# Design review of a nanobody against a response regulatory domain-containing protein

The nanobody covered a largely helical face of its target, a response regulatory domain-containing protein. This surface was a hydrophobic patch of methionine, valine and isoleucine side chains, bordered by acidic residues and a loop bearing proline and phenylalanine.

Target sequence: MQGKKIMICDDDDSILEVLQMMLEIDGHTVFLENNSTNLIKQISNINPDILLMDLWMPVLSGDQLLRTIRTTDELKDLPVIILSASVDGKEIANSAGADMFIAKPFDMDDVSSGVEKLLSV

Starting nanobody sequence: EVQLVESGGGLVQPGGSLTLSCAASGFVELIQLIAWYRQAPGKKRELVAFIKTDGEAKYMDSVKGRFTISRDNAKNSVYLQMNSLRAEDTAVYYCAALHRVTMKFSWGQGTLVTVSS

Predicted structure:
Amino acid sequence: MQGKKIMICDDDDSILEVLQMMLEIDGHTVFLENNSTNLIKQISNINPDILLMDLWMPVLSGDQLLRTIRTTDELKDLPVIILSASVDGKEIANSAGADMFIAKPFDMDDVSSGVEKLLSV
Amino acid sequence: EVQLVESGGGLVQPGGSLTLSCAASGFVELIQLIAWYRQAPGKKRELVAFIKTDGEAKYMDSVKGRFTISRDNAKNSVYLQMNSLRAEDTAVYYCAALHRVTMKFSWGQGTLVTVSS
């Protein structure tokens, strides 16, 4: 049994790099998306086990994308962790249907523990 | 800001050992962890291992059991002990410090390790 497939969507490439490091070293396969408009297609192509997603991104925000996920039959049960520095981020994430919220800046243990909790790994 | 200087690279025979050093200076209290990456010719830069400020270390599968990362907080230095070296370990090795607030890496200039008979 190898790790899980993790999709990460954030328009900040440095955040993508950090999250990739944290999760790959735990044995997961990580897929990165820096363009919010590509995310739904990428989820369909990859069929990830969990999505980590920023809230504030150009064109489509994370809460908009999450609402789309929750209203799409094939995707509605996908575990989603929202990561954000936004003042109202936790409330926005919960309203849109997130399973977990992690504030930026984050400790690697918070991300690893959150993934483990939602995937029962 | 944080500055990093790698040292200890060189030529070594297969099966040999080498210790790399990464000396950190500047605002070292803002470092969450220090990682070693490597880049072989024509390849993408890849993670090797990292160590947190509390000493917890993690390794990619390709180096587990052969490489050991450690830190000396008094010297603000991190070490990568590389044992049982193989030709595929040939690369420029970089240390990188993750800033706990900005979540960005600061990178060293790299040190070349060549494993060749």

All structures and effects on binding came from computer modelling, not measurement. Residues are numbered sequentially along each chain, not by an antibody scheme.

Round 1. With asparagine in place of Gln32, phenylalanine in place of Leu33 and histidine in place of Lys104, the nanobody was predicted to bind far more weakly than the starting design. In CDR1, Gln32 had hydrogen-bonded to the backbone of target Phe106 and Met108, whereas the shorter asparagine made no lasting contact. Phe33 kept leucine's contacts with target Met21 and Met108. In CDR3, His104 settled against target Ser14, and Phe105 lost target Met21. The missing hydrogen bonds were a plausible cause, but no replacement was tested separately.

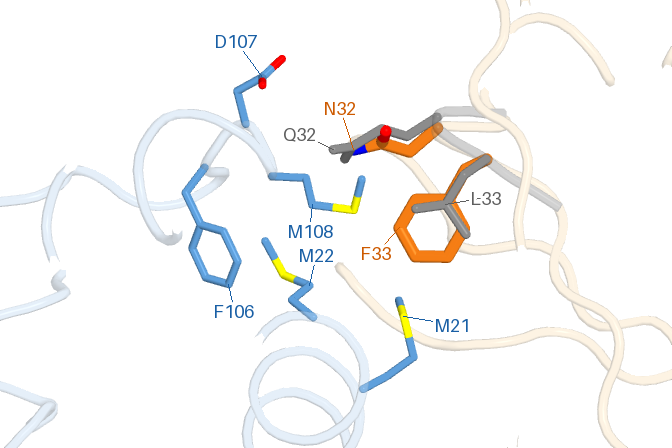
Phenylalanine in place of Leu33 and asparagine in place of Gln32 near target Met21, Phe106 and Met108, with old side chains gray, new ones orange and target residues blue. Throughout, dashed lines are the polar contacts of just the one model drawn; the text follows the consensus of the predictions, so the two can differ.

Round 2. Tryptophan in place of Phe50, leucine in place of Lys58 and phenylalanine in place of Tyr59, all in CDR2, gave a design predicted to bind much more weakly. Phe50 had rested on target Met21 and Ile25, Lys58 had formed a salt bridge with target Asp26, and Tyr59 had only grazed Ile25. The variant could not be placed reliably, so its contacts were unknown.

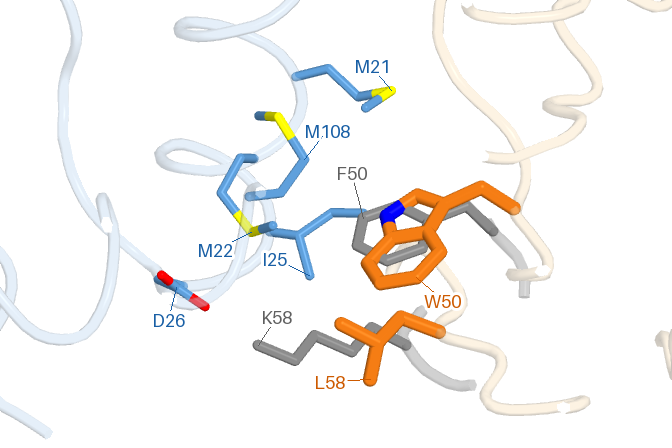
Tryptophan in place of Phe50 and leucine in place of Lys58, near target Met21, Ile25 and Asp26.

Round 3. Glutamate in place of Lys58 weakened predicted binding. The new side chain still lay against target Ile25, but the salt bridge to Asp26 was gone, and a negative charge probably suited this acidic edge poorly. The binder also lost Gln32's hydrogen bonds and Leu47's contact with target Ile25.

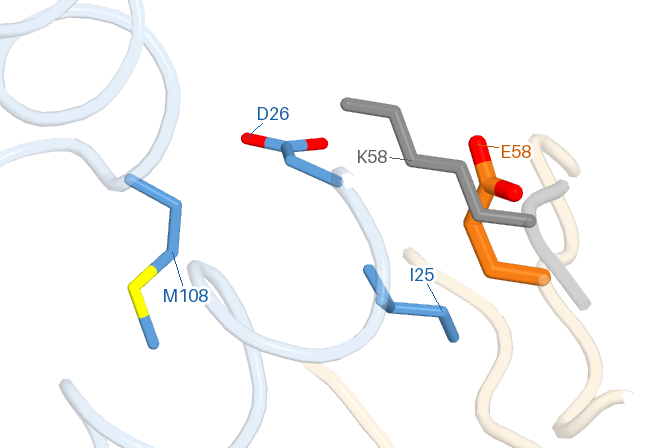
Glutamate in place of Lys58, beside target Ile25 and Asp26.

Round 4. Given arginine in place of Gln32, the nanobody was predicted to bind more weakly. Arginine merely brushed target Phe106 and Met108, where glutamine had bonded to the backbone, and binder Met103 lost target Pro105. Together with the first round, this suggested that the loop favored an amide of glutamine's length.

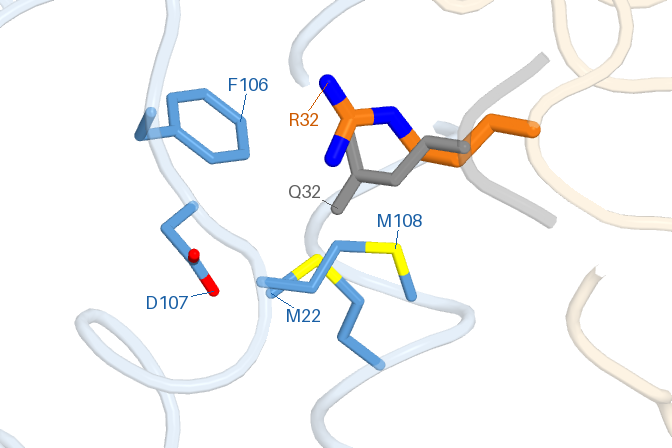
Arginine in place of Gln32, near target Phe106, Asp107 and Met108.

Round 5. Threonine in place of Lys52, in CDR2, produced a design predicted to bind more tightly, which became the current lead. Lysine's salt bridge to target Asp109 disappeared and threonine scarcely reached target Met108, but binder Gln32 gained contact with target Asp107. The smaller residue may have let CDR1 settle better, and exposed salt bridges often contribute little.

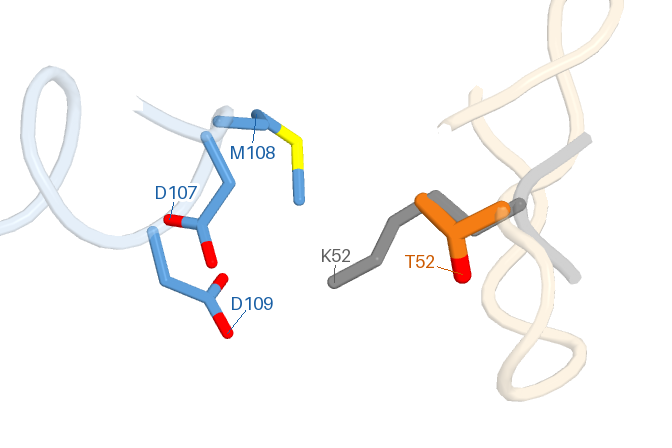
Threonine in place of Lys52, near target Asp107, Met108 and Asp109.

Round 6. With tryptophan in place of Phe50 as the only replacement, the design was predicted to bind far more weakly than the current lead. Both rings touched target Met21, Ile25 and Met108. Nearby, binder Leu33 gained target Met108 while Lys58 lost it, and Gln32 lost target Asp107. The larger ring probably crowded its neighbors.

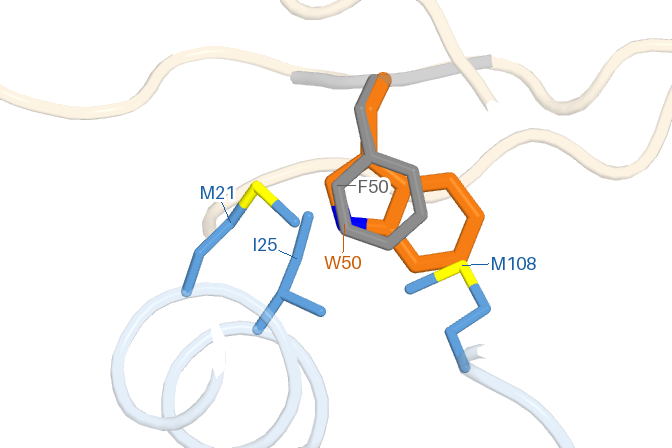
Tryptophan in place of Phe50, with target Met21, Ile25 and Met108.

Round 7. Phenylalanine in place of Lys58 made predicted binding much weaker. Lysine had laid its hydrocarbon stem against target Ile25 and Met108 while pairing with Asp26. No dependable complex emerged for the variant, but an uncharged ring could not have supplied that salt bridge.

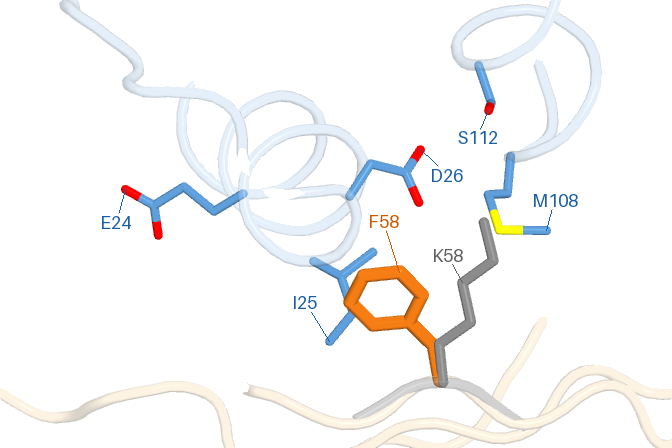
Phenylalanine in place of Lys58, overlaid on the earlier design's pose near target Ile25, Asp26 and Met108.

Round 8. The nanobody carrying glutamate in place of Lys104 was predicted to bind far more weakly. In the current lead, this lysine hydrogen-bonded to target Ser14. The variant's position on the target was uncertain, so repulsion from nearby target Asp12 remained an inference.

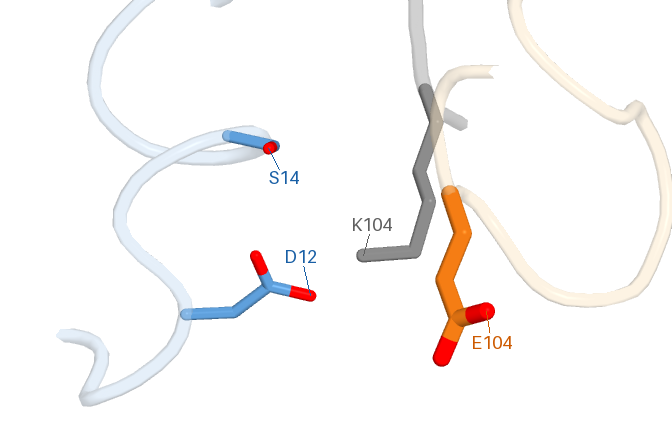
Glutamate in place of binder Lys104, near target Asp12 and Ser14.

Round 9. Isoleucine in place of Leu33, aspartate in place of Thr53 and arginine in place of Lys104 together tightened predicted binding, and all three were carried forward. Position 33 still touched target Met21, while position 53, in CDR2, had no persistent contact before or after. Arg104 kept the hydrogen bond to target Ser14, packed against it and added a salt bridge to Asp12. Binder Met60 also gained target Glu24. Arginine's broad, charged tip offered a likely explanation, although its contribution was not isolated.

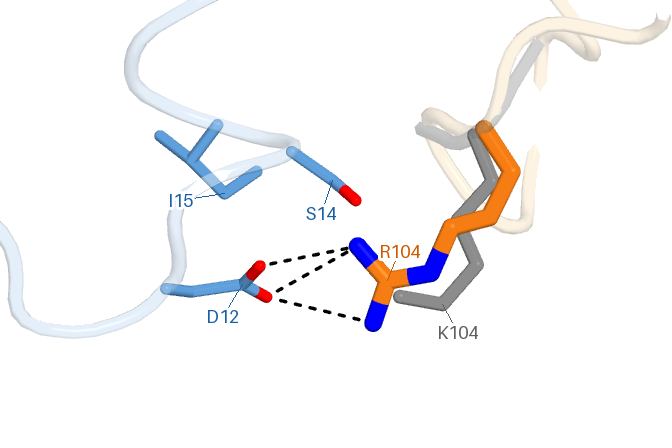
Arginine in place of binder Lys104, with target Asp12, Ser14 and Ile15.

Round 10. With alanine in place of Met103, in CDR3, the design was predicted to bind much more weakly. Methionine had nestled against target Ile15, Pro105 and Phe106. The variant yielded no trustworthy arrangement, but a lone methyl group would presumably have left that hydrophobic site unfilled.

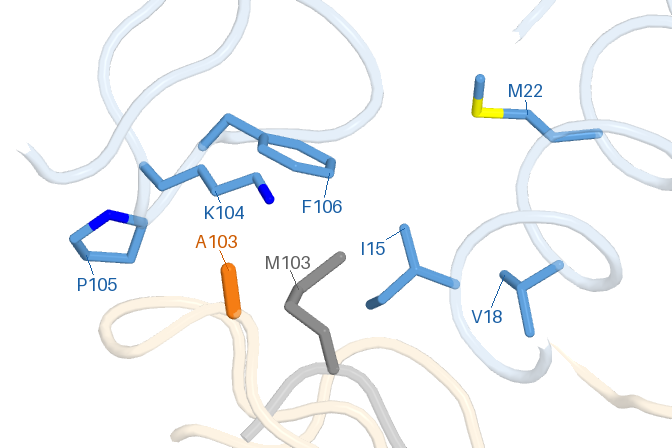
Alanine in place of Met103, near target Ile15, Pro105 and Phe106.

Round 11. Leucine in place of Phe50 gave a nanobody predicted to bind more tightly, and it took over as the current lead. Leucine retained the contacts with target Met21, Ile25 and Met108, and binder Ile33 now reached Met108 too. Set beside the tryptophan result, this suggested that a smaller hydrophobic residue let the surfaces fit more closely.

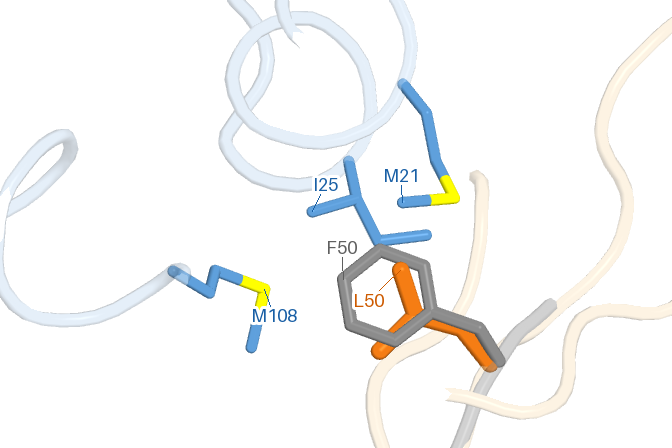
Leucine in place of Phe50, with target Met21, Ile25 and Met108.

Round 12. Tryptophan in place of Ile33 sharply weakened predicted binding. It kept isoleucine's contacts with target Met21 and Met108 and added Met22. Binder Tyr37 gained target Met21, while Met60 lost target Glu24. The added contacts did not explain the outcome, though the bulky ring may have strained the fit.

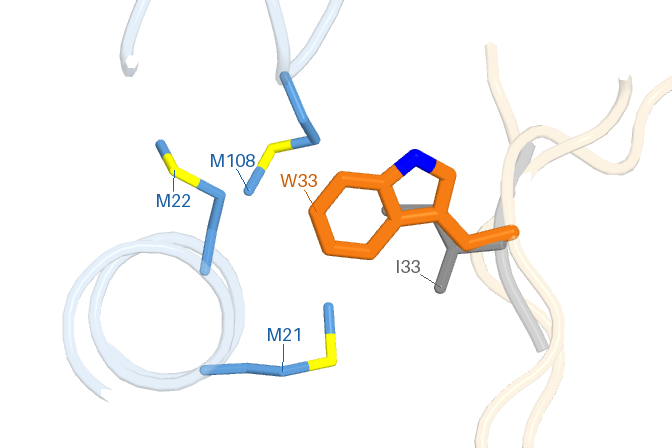
Tryptophan in place of Ile33, among target Met21, Met22 and Met108.

Round 13. Leucine in place of Ile33, phenylalanine in place of Leu50 and lysine in place of Arg104 restored three starting residues, and the result was predicted to bind more weakly. Position 33 lost target Met108, and position 50 kept its partners. Lys104 retained the hydrogen bond to target Ser14 but lacked the bridge to Asp12. This supported the current lead's three residues as a group, without ranking them.

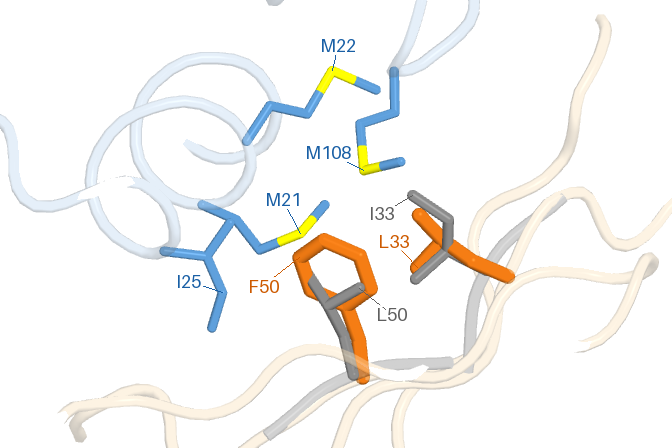
Phenylalanine in place of Leu50 and leucine in place of Ile33, near target Met21, Ile25 and Met108.

Round 14. A variant with phenylalanine in place of Leu98, in CDR3, was predicted to bind far more weakly. Either residue touched target Val18, but Gln32 lost its hydrogen bond to target Phe106 and its contact with Asp107, and Leu50 lost target Met108. Binder Ile33 gained target Met22, while Asp54 approached the similarly charged target Asp109. The ring seemed to have displaced the surrounding interface.

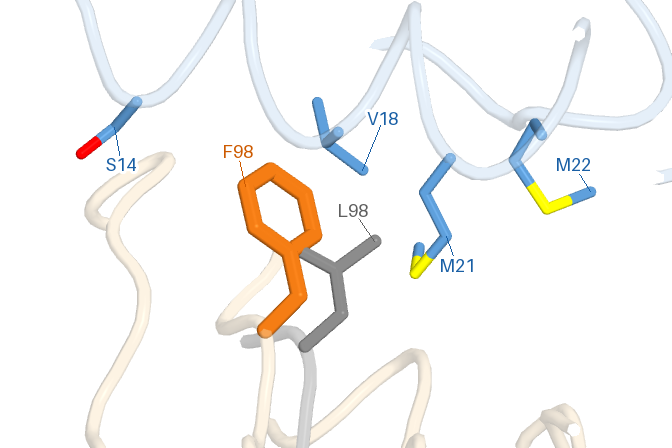
Phenylalanine in place of Leu98, near target Val18, Met21 and Met22.

Round 15. Isoleucine in place of Val28 left predicted binding about the same and was not kept. Neither side chain at this CDR1 position engaged the target consistently, which probably explained the tolerance.

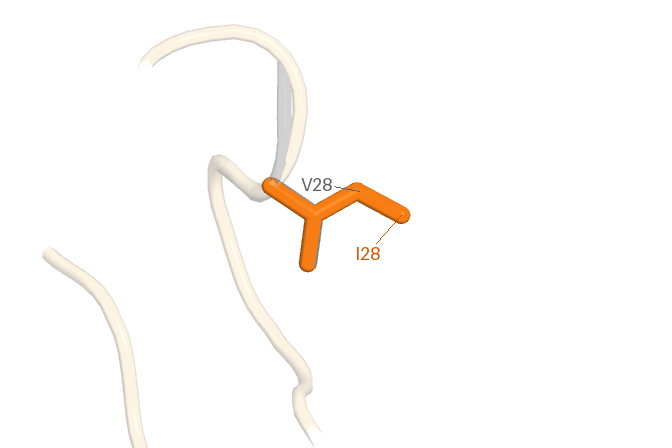
Isoleucine in place of Val28, with no target residue close enough to draw.

Round 16. With asparagine in place of Tyr59, the design was predicted to bind about as tightly as the current lead, which was retained. Both residues only skimmed target Ile25, so the aromatic ring apparently added little.

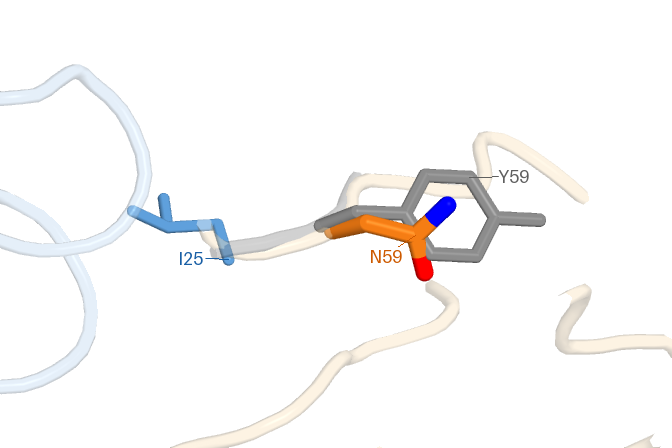
Asparagine in place of Tyr59, near target Ile25.

The best design overall came from round 11 and differed from the start by Ile33, Leu50, Thr52, Asp53 and Arg104. It was predicted to bind far more tightly than the starting nanobody, with a confidently modelled interface.

Final sequence: EVQLVESGGGLVQPGGSLTLSCAASGFVELIQIIAWYRQAPGKKRELVALITDDGEAKYMDSVKGRFTISRDNAKNSVYLQMNSLRAEDTAVYYCAALHRVTMRFSWGQGTLVTVSS

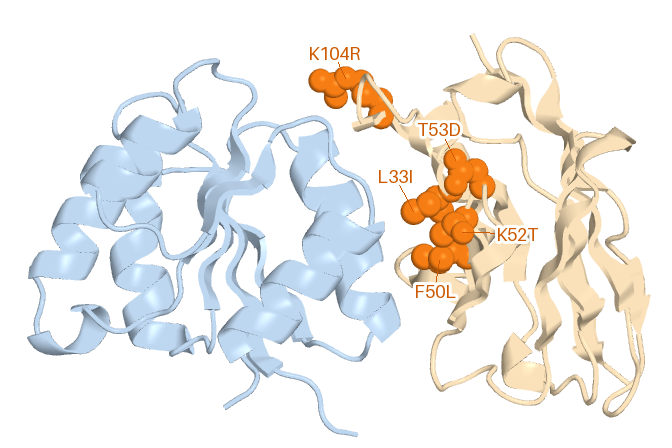
The final complex, with the target pale blue, the binder pale orange and side chains that differ from the start as orange spheres.

For this target, the predictions favored moderately sized hydrophobic side chains over the central patch. Binder Ile33, Leu47, Leu50 and Met60 together covered target Met21, Ile25 and Met108. Binder Leu98 and Phe105 covered target Val18, and the long Met103 reached target Ile15, Pro105 and Phe106.

Around the rim, they favored glutamine at binder position 32 for bonding to the target's loop backbone, and positive charges at 58 and 104 facing target Asp26 and Asp12, respectively. Framework Arg45 also paired with target Glu17 but was never varied. Not every salt bridge was needed, since threonine outperformed lysine at 52.

The predictions argued against tryptophan at binder position 33 or 50, phenylalanine at 98, arginine at 32, trimming Met103 to alanine, and giving up the positive charge at 58 or 104. On this surface, a close fit appeared to matter more than added bulk.